Biochemist: A loop aspartate flanked by two leucines marks this site on our target, a DUF1937 domain-containing protein from Planctomycetia. The binder is an antibody Fv.

Target sequence: MIYLASPYTHVDADVRESRFDAACLATSTLMRAGLSVYSPIVHSHPLVRYGLPIEWEFWQAHDCEHLRRCDEVVVLTLDGWKASRGVQAETALAIKLDLPIRYLSPLMISNLSGGDDSMSIRPFSQETSI

Starting design: VH: QVQLQESGPGLVKPSETLSLTCTVSGFSIINKRMHWVRQAPGKGLEWLGVIRDPDFIRYNTPFTSRLTISVDTSKNQFSLKLSSVTAADTAVYYCARPIRTSLLHWGQGTLVTVSS VL: EIVLTQSPDFQSVTPKEKVTITCRASQSLFSYMHWYQQKPDQSPKLLIKHNSILESGIPSRFSGSGSGTDFTLTINSLEAEDAATYYCQQYRNMKFTFGQGTKLEIK

In silico complex, binder last:
Amino acid sequence: MIYLASPYTHVDADVRESRFDAACLATSTLMRAGLSVYSPIVHSHPLVRYGLPIEWEFWQAHDCEHLRRCDEVVVLTLDGWKASRGVQAETALAIKLDLPIRYLSPLMISNLSGGDDSMSIRPFSQETSI
Amino acid sequence: QVQLQESGPGLVKPSETLSLTCTVSGFSIINKRMHWVRQAPGKGLEWLGVIRDPDFIRYNTPFTSRLTISVDTSKNQFSLKLSSVTAADTAVYYCARPIRTSLLHWGQGTLVTVSS
Amino acid sequence: EIVLTQSPDFQSVTPKEKVTITCRASQSLFSYMHWYQQKPDQSPKLLIKHNSILESGIPSRFSGSGSGTDFTLTINSLEAEDAATYYCQQYRNMKFTFGQGTKLEIK
Repeated sequence: MIYLASPYTHVDADVRESRFDAACLATSTLMRAGLSVYSPIVHSHPLVRYGLPIEWEFWQAHDCEHLRRCDEVVVLTLDGWKASRGVQAETALAIKLDLPIRYLSPLMISNLSGGDDSMSIRPFSQETSI
Repeated sequence: QVQLQESGPGLVKPSETLSLTCTVSGFSIINKRMHWVRQAPGKGLEWLGVIRDPDFIRYNTPFTSRLTISVDTSKNQFSLKLSSVTAADTAVYYCARPIRTSLLHWGQGTLVTVSS
Repeated sequence: EIVLTQSPDFQSVTPKEKVTITCRASQSLFSYMHWYQQKPDQSPKLLIKHNSILESGIPSRFSGSGSGTDFTLTINSLEAEDAATYYCQQYRNMKFTFGQGTKLEIK
């Protein structure tokens, strides 16, 4: 089970929608390749219309409970991922739990969905996590 | 220096419970995934399971009904119990410590014979 | 469950030759594969991690390649000390599996 960490929170709703669409594309691409994936963004975004908050403070405990039970963390490196409070907290927890952390760019998603030669997610350099 | 040492009875009777302890030195097992692997005489390696804490335990599917892995962080030890053993459970049992997904540090192994 | 099938089970080899061992997976592993060497009466030793990255201290005559379901361990210019059993291990999930092993003996 992969925990797919990606940025979401933004003042502009169009940016939140774009980040949701990117998480959906990454999730579907990895699942089509035979991987089990949990994306907190794919899970949470549809629920906002039913009155749930968008802020990390609300989702933190729920998402961290899922993360603790996952086998690895993959960070989707959308614009703003380094400044994301959620991604920072999820990465810190993964390091504490000695979980493998891998990085996946939008370009790598395009390669995985379109090409045979790009079916691998590269491991983190130096054999260690961040 | 990291060292892992398996300990426990070398002979177990059929239908009884096989119980082993791995004592770890030079490395804290807190928040670390710790593995058990076995090897029947003249056979290949068989992964048994992994533990970090109650939120992360995985058992190899054939063993899910018979295998329990536990951790004692205060003693820096983790343990294996395999119930209802048969002669097929005769093996060298290894504990192993990973770096992420690769099993880098292995104990020397302990032979457990299941015999009446 | 992901099943790993190695080939051959056994090979008698001559020093200085190139040796190739294969590992086939029942499901795509992408590159989530490790290789181990085990000499008689010893614990397994990590050789190659992440399909193609040599572990520190492993001679450069060892190499790994492949992806998806088909993986290869290659020993270029075999040495007598390389007589051992070799295992592939998948780590696509935390329920690891090993191949059945390939034993190399010197002629």

Structural biologist: The structures and binding effects are all computed, so experiments could disagree. HC and LC mark the binder's heavy and light chains, each numbered sequentially, and residues without a chain label are the target's.

Biochemist: The first round changes HC arginine 52 to isoleucine and LC methionine 94 to histidine. The arginine hydrogen-bonds to the Arg68 backbone and rests against Leu97; the methionine touches Asp71 and Pro100. True or false: affinity rises.

Structural biologist: False; predicted affinity falls sharply, and the variant has no reliable placement. Isoleucine cannot make that hydrogen bond, though either substitution could be responsible.

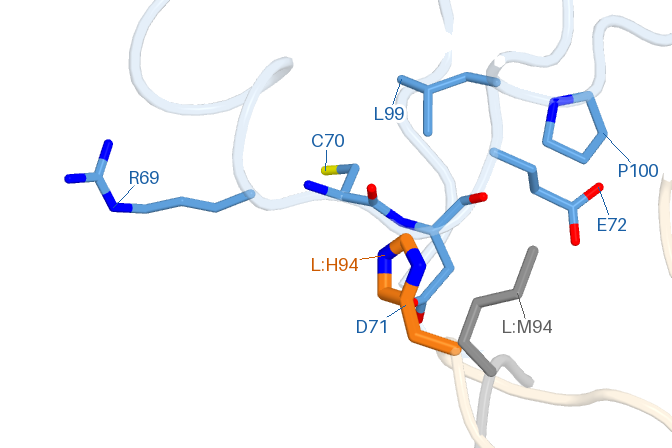
LC methionine 94 to histidine, overlaid on the earlier pose, with the old side chain gray, the new one orange and target residues, including Asp71 and Pro100, blue. In every panel, a dashed line is a polar contact in that particular model; only those that persist from model to model count as bonds in the text.

Biochemist: Take LC serine 31 to histidine and LC lysine 49 to histidine, the latter in the framework. Neither original residue has a steady target contact. Is this a better binder than the start?

Structural biologist: No, it is predicted to be far poorer, with an uncertain binding geometry. The contacts don't explain why.

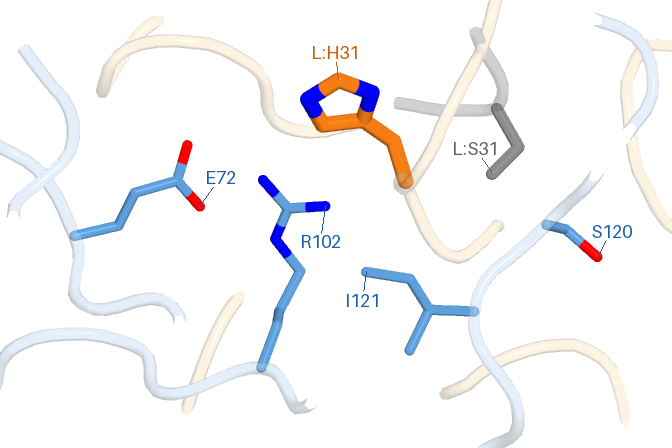
LC serine 31 to histidine, with target Glu72 and Arg102.

Biochemist: In CDR-H3, HC Arg100 forms a salt bridge with Asp98 and touches Ser129. Would HC arginine 100 to aspartate tighten or loosen the grip?

Structural biologist: Tighten it greatly, by prediction, so it carries forward. The aspartate only grazes Pro100 and Ile101, and HC Asn31 leaves Leu97, but HC Arg33 gains a salt bridge and a backbone hydrogen bond with Asp98. Removing one arginine may let another engage that carboxylate more favorably.

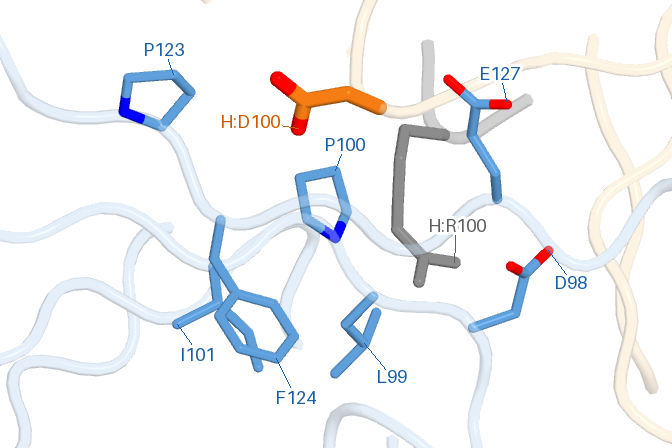
HC arginine 100 to aspartate, with target Asp98, Pro100 and Ile101.

Biochemist: Next come LC leucine 29 to phenylalanine and LC methionine 94 to glycine. The leucine has no consistent contact, while the methionine lies against Asp71. Would ordering this give me a better binder?

Structural biologist: Yes, a better one as modelled, and both substitutions stay. The phenylalanine reaches Leu30, Ala33, Leu35 and Leu112, the glycine hardly meets Asp71, and LC Phe30 moves from Leu35 to Arg102. Covering a hydrophobic patch with a larger ring is a plausible reason, but neither substitution is tested alone.

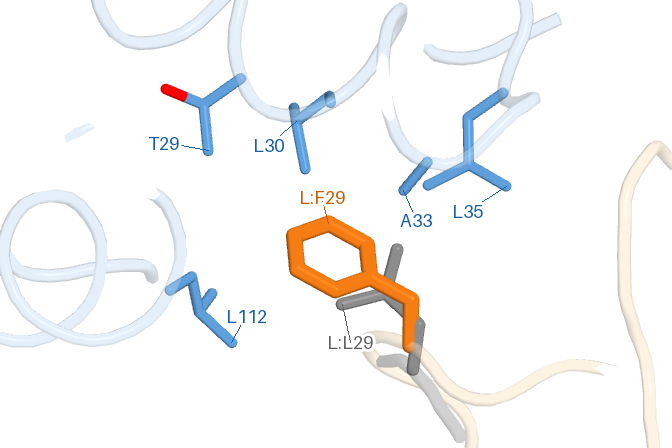
LC leucine 29 to phenylalanine, with target Leu30, Ala33, Leu35 and Leu112.

Biochemist: Consider HC arginine 52 to asparagine with HC arginine 58 to asparagine. The first arginine now hydrogen-bonds to the Arg68 and Leu97 backbones; the second bonds to the Arg69 backbone and pairs with Asp71. Is this variant worse than the best design so far?

Structural biologist: Yes, far worse in the prediction, with no dependable pose. Asparagine is probably too short to make those bonds, and it offers Asp71 no charge.

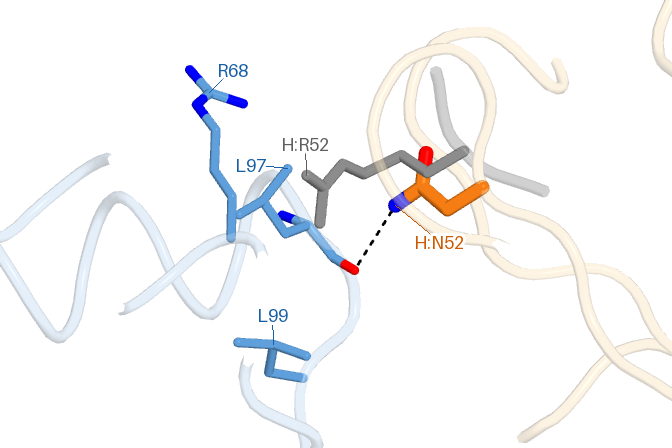
HC arginine 52 to asparagine, with target Arg68, Leu97 and Leu99.

Biochemist: Should I expect HC arginine 52 to alanine alone, at those same Arg68 and Leu97 contacts, to leave binding intact or change it?

Structural biologist: Expect a large change for the worse. No convincing complex emerges. This isolates the arginine, whose long side chain apparently matters for reaching backbone carbonyls while lying along Leu97.

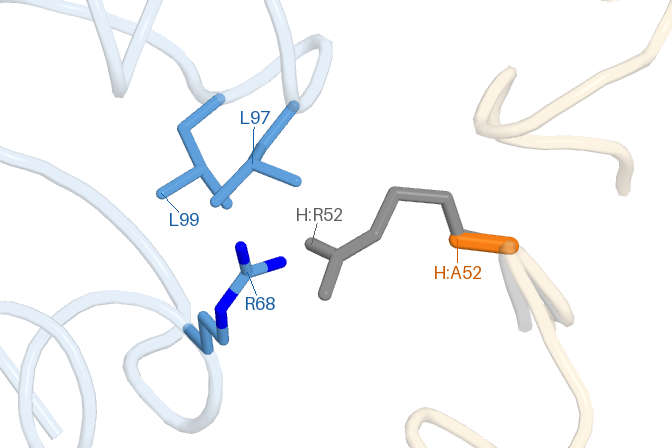
HC arginine 52 to alanine, overlaid on the earlier pose, with target Arg68 and Leu97.

Biochemist: Now HC arginine 52 to glutamine, at that same spot, joins HC arginine 97 to lysine, where the arginine forms a salt bridge with Asp98. True or false: this boosts affinity.

Structural biologist: False; computed affinity drops steeply, and the placement is unreliable. Lysine keeps the charge and glutamine can donate hydrogen bonds, but neither reproduces arginine's flat guanidinium group. Losing HC Arg52 could suffice, so the lysine's effect is unknown.

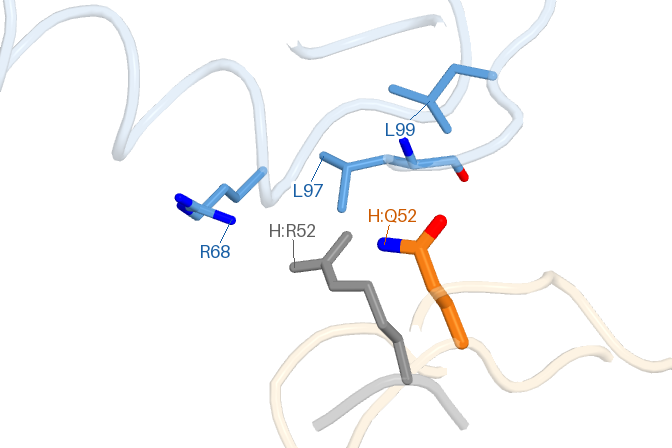
HC arginine 52 to glutamine, with target Arg68, Leu97 and Leu99.

Biochemist: What about HC arginine 33 to phenylalanine with HC arginine 52 to tryptophan? The former arginine holds Asp98 and touches Pro100; the latter spans Arg68 and Leu97. Does this version beat the best design so far?

Structural biologist: No, it is a much poorer binder as modelled, without a credible pose. Aromatic bulk seems no replacement for those polar bonds, although the share due to HC Arg33 cannot be separated.

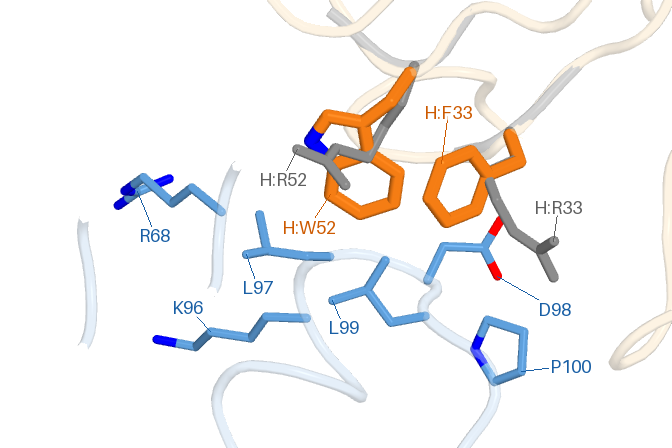
HC arginine 33 to phenylalanine and HC arginine 52 to tryptophan, overlaid on the earlier pose, with target Arg68, Leu97, Asp98 and Pro100.

Biochemist: In CDR-L3, LC Asn93 hydrogen-bonds to the Gly34 backbone. Would LC asparagine 93 to isoleucine tighten or loosen the grip?

Structural biologist: Loosen it, the prediction says. Isoleucine touches Ile2, Leu35 and Asp71, but its side chain cannot hydrogen-bond. LC Arg92 also loses Ala33 and Leu35, and LC Phe30 loses Val74. The added packing probably fails to repay the disturbed network.

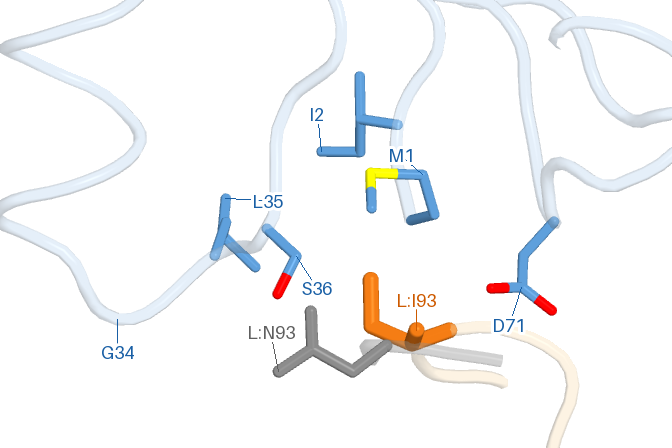
LC asparagine 93 to isoleucine, with target Ile2, Gly34, Leu35 and Asp71.

Biochemist: This round has LC serine 31 to asparagine and LC tyrosine 91 to phenylalanine. The serine brushes Arg102, and the tyrosine hydrogen-bonds to the Asp71 backbone. Would ordering it get me a better binder than I have now?

Structural biologist: Yes, it is predicted to bind better, and both carry forward. The asparagine makes no steady contact, while the phenylalanine sits against Glu72. LC Phe30 adds Ile2 and Leu35, and LC Asn93 bonds to the Ser36 backbone. Dropping the hydroxyl may let these loops settle more snugly.

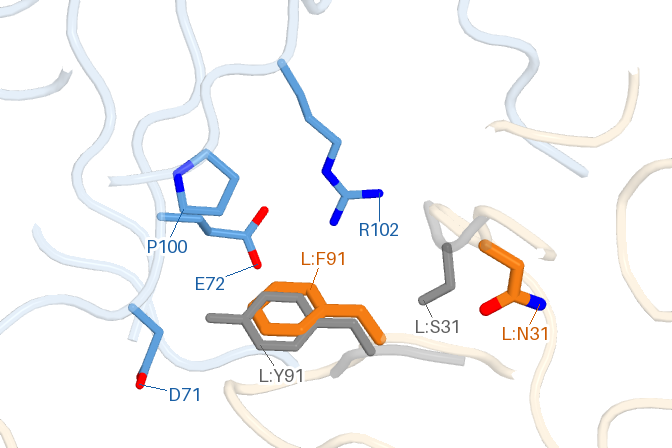
LC tyrosine 91 to phenylalanine and LC serine 31 to asparagine, with target Asp71, Glu72 and Arg102.

Biochemist: HC Asp100 skims Pro100 and Ile101. Should HC aspartate 100 to serine leave binding intact or change it?

Structural biologist: Leave it about intact, as computed, so aspartate stays. Serine just brushes Pro100. That suggests the earlier gain comes from removing arginine more than from adding negative charge.

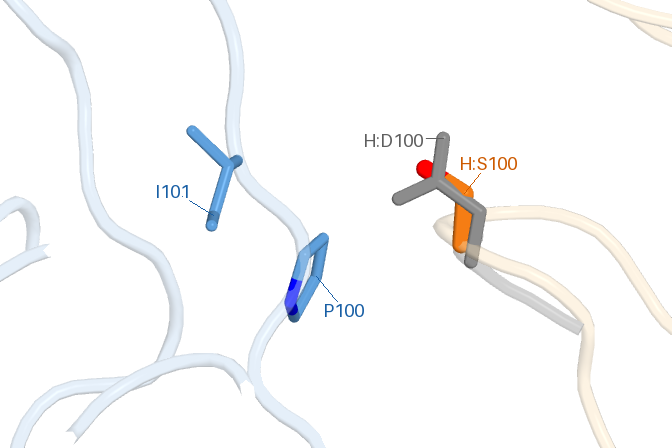
HC aspartate 100 to serine, with target Pro100 and Ile101.

Biochemist: Take HC methionine 34 to leucine and LC phenylalanine 30 to tryptophan. The methionine has no stable target contact; the phenylalanine meets Ile2, Leu35, Val74, Arg102 and Phe124. Is this variant worse at binding?

Structural biologist: No, predicted binding is comparable, and neither is kept. The leucine stays off the target. Tryptophan retains Val74 and Arg102 and trades the others for Leu30 and Leu104, while HC Arg52 loses its bond to Leu97. Gains and losses may cancel.

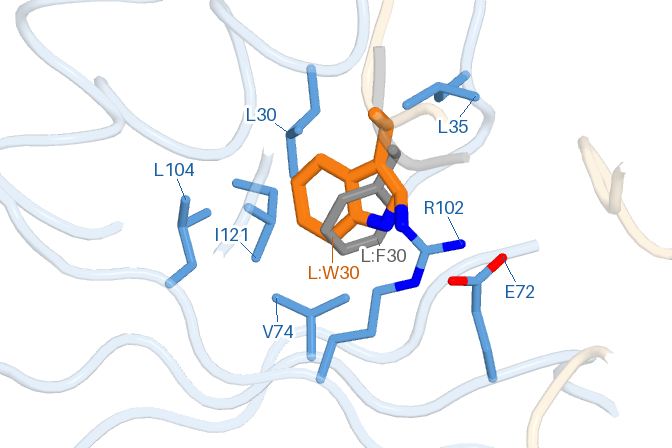
LC phenylalanine 30 to tryptophan, with target Leu30, Val74, Arg102 and Leu104.

Biochemist: LC Phe91 rests against Glu72. True or false: LC phenylalanine 91 to tyrosine would raise affinity.

Structural biologist: False; modelled affinity goes down. Tyrosine keeps the Glu72 contact and regains its bond to Asp71, but stripping water from the hydroxyl may cost more than that bond returns. This single substitution supports crediting phenylalanine in the earlier pair.

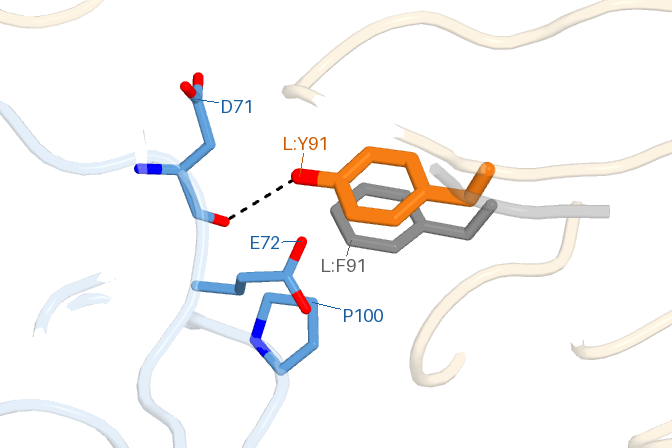
LC phenylalanine 91 to tyrosine, with target Asp71, Glu72 and Pro100.

Biochemist: Suppose LC phenylalanine 91 to tyrosine, beside Glu72, comes with HC aspartate 55 to arginine, where the aspartate pairs with Arg69. Is that better than the best design so far?

Structural biologist: No, it is expected to bind more poorly. The tyrosine bonds to Asp71 again, and the arginine approaches the positive Arg68 and Arg69. Repulsion is plausible, but tyrosine alone already hurts, so the arginine's cost is unclear.

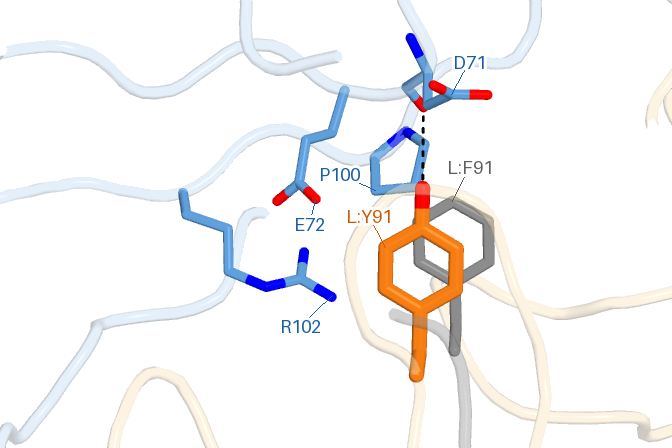
LC phenylalanine 91 to tyrosine, with target Asp71, Glu72 and Arg102.

Biochemist: And HC aspartate 55 to glutamate with HC aspartate 100 to serine? The first aspartate bridges to Arg69; the second grazes Pro100 and Ile101. Tighter or looser?

Structural biologist: Likely neither, by prediction, so neither is adopted. The pose shifts, glutamate has no steady partner, serine skims Pro100, and LC Phe30 swaps Ile2 for Leu30. The Arg69 salt bridge appears dispensable here.

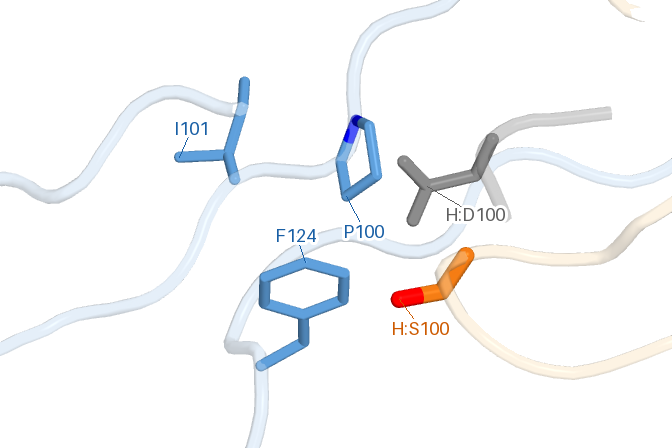
HC aspartate 100 to serine, with target Pro100, Ile101 and Phe124.

Biochemist: Which design comes out best overall?

Structural biologist: The one from round ten, predicted to bind far better than the start, with a confidently modelled interface. It carries HC Asp100, LC Phe29, LC Asn31, LC Phe91 and LC Gly94.

Final design: VH: QVQLQESGPGLVKPSETLSLTCTVSGFSIINKRMHWVRQAPGKGLEWLGVIRDPDFIRYNTPFTSRLTISVDTSKNQFSLKLSSVTAADTAVYYCARPIDTSLLHWGQGTLVTVSS VL: EIVLTQSPDFQSVTPKEKVTITCRASQSFFNYMHWYQQKPDQSPKLLIKHNSILESGIPSRFSGSGSGTDFTLTINSLEAEDAATYYCQQFRNGKFTFGQGTKLEIK

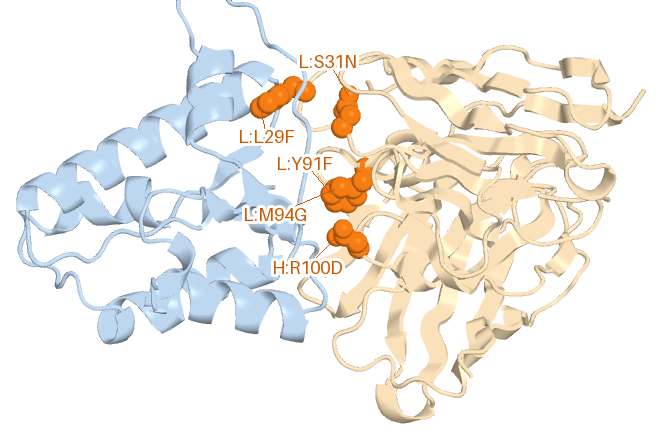
The whole final complex, with the target pale blue, the binder pale orange and side chains that differ from the start as orange spheres.

Biochemist: So what does this target want from a binder?

Structural biologist: The predictions favor long hydrogen-bond donors on the heavy chain, most clearly HC Arg52 at the Arg68 and Leu97 backbones. HC Arg33 and HC Arg97 pair with Asp98, and HC Arg58 with Asp71, though none of these is tested alone. On the light chain, they favor aromatic rings at LC positions 29 and 30 over the hydrophobic surface around Leu35 and Val74, phenylalanine at LC position 91, and a small polar donor, LC Asn93, at the Gly34 and Ser36 backbones. HC position 100 accepts aspartate or serine. They argue against arginine there, tyrosine at LC position 91, isoleucine at LC position 93, and giving up HC Arg52.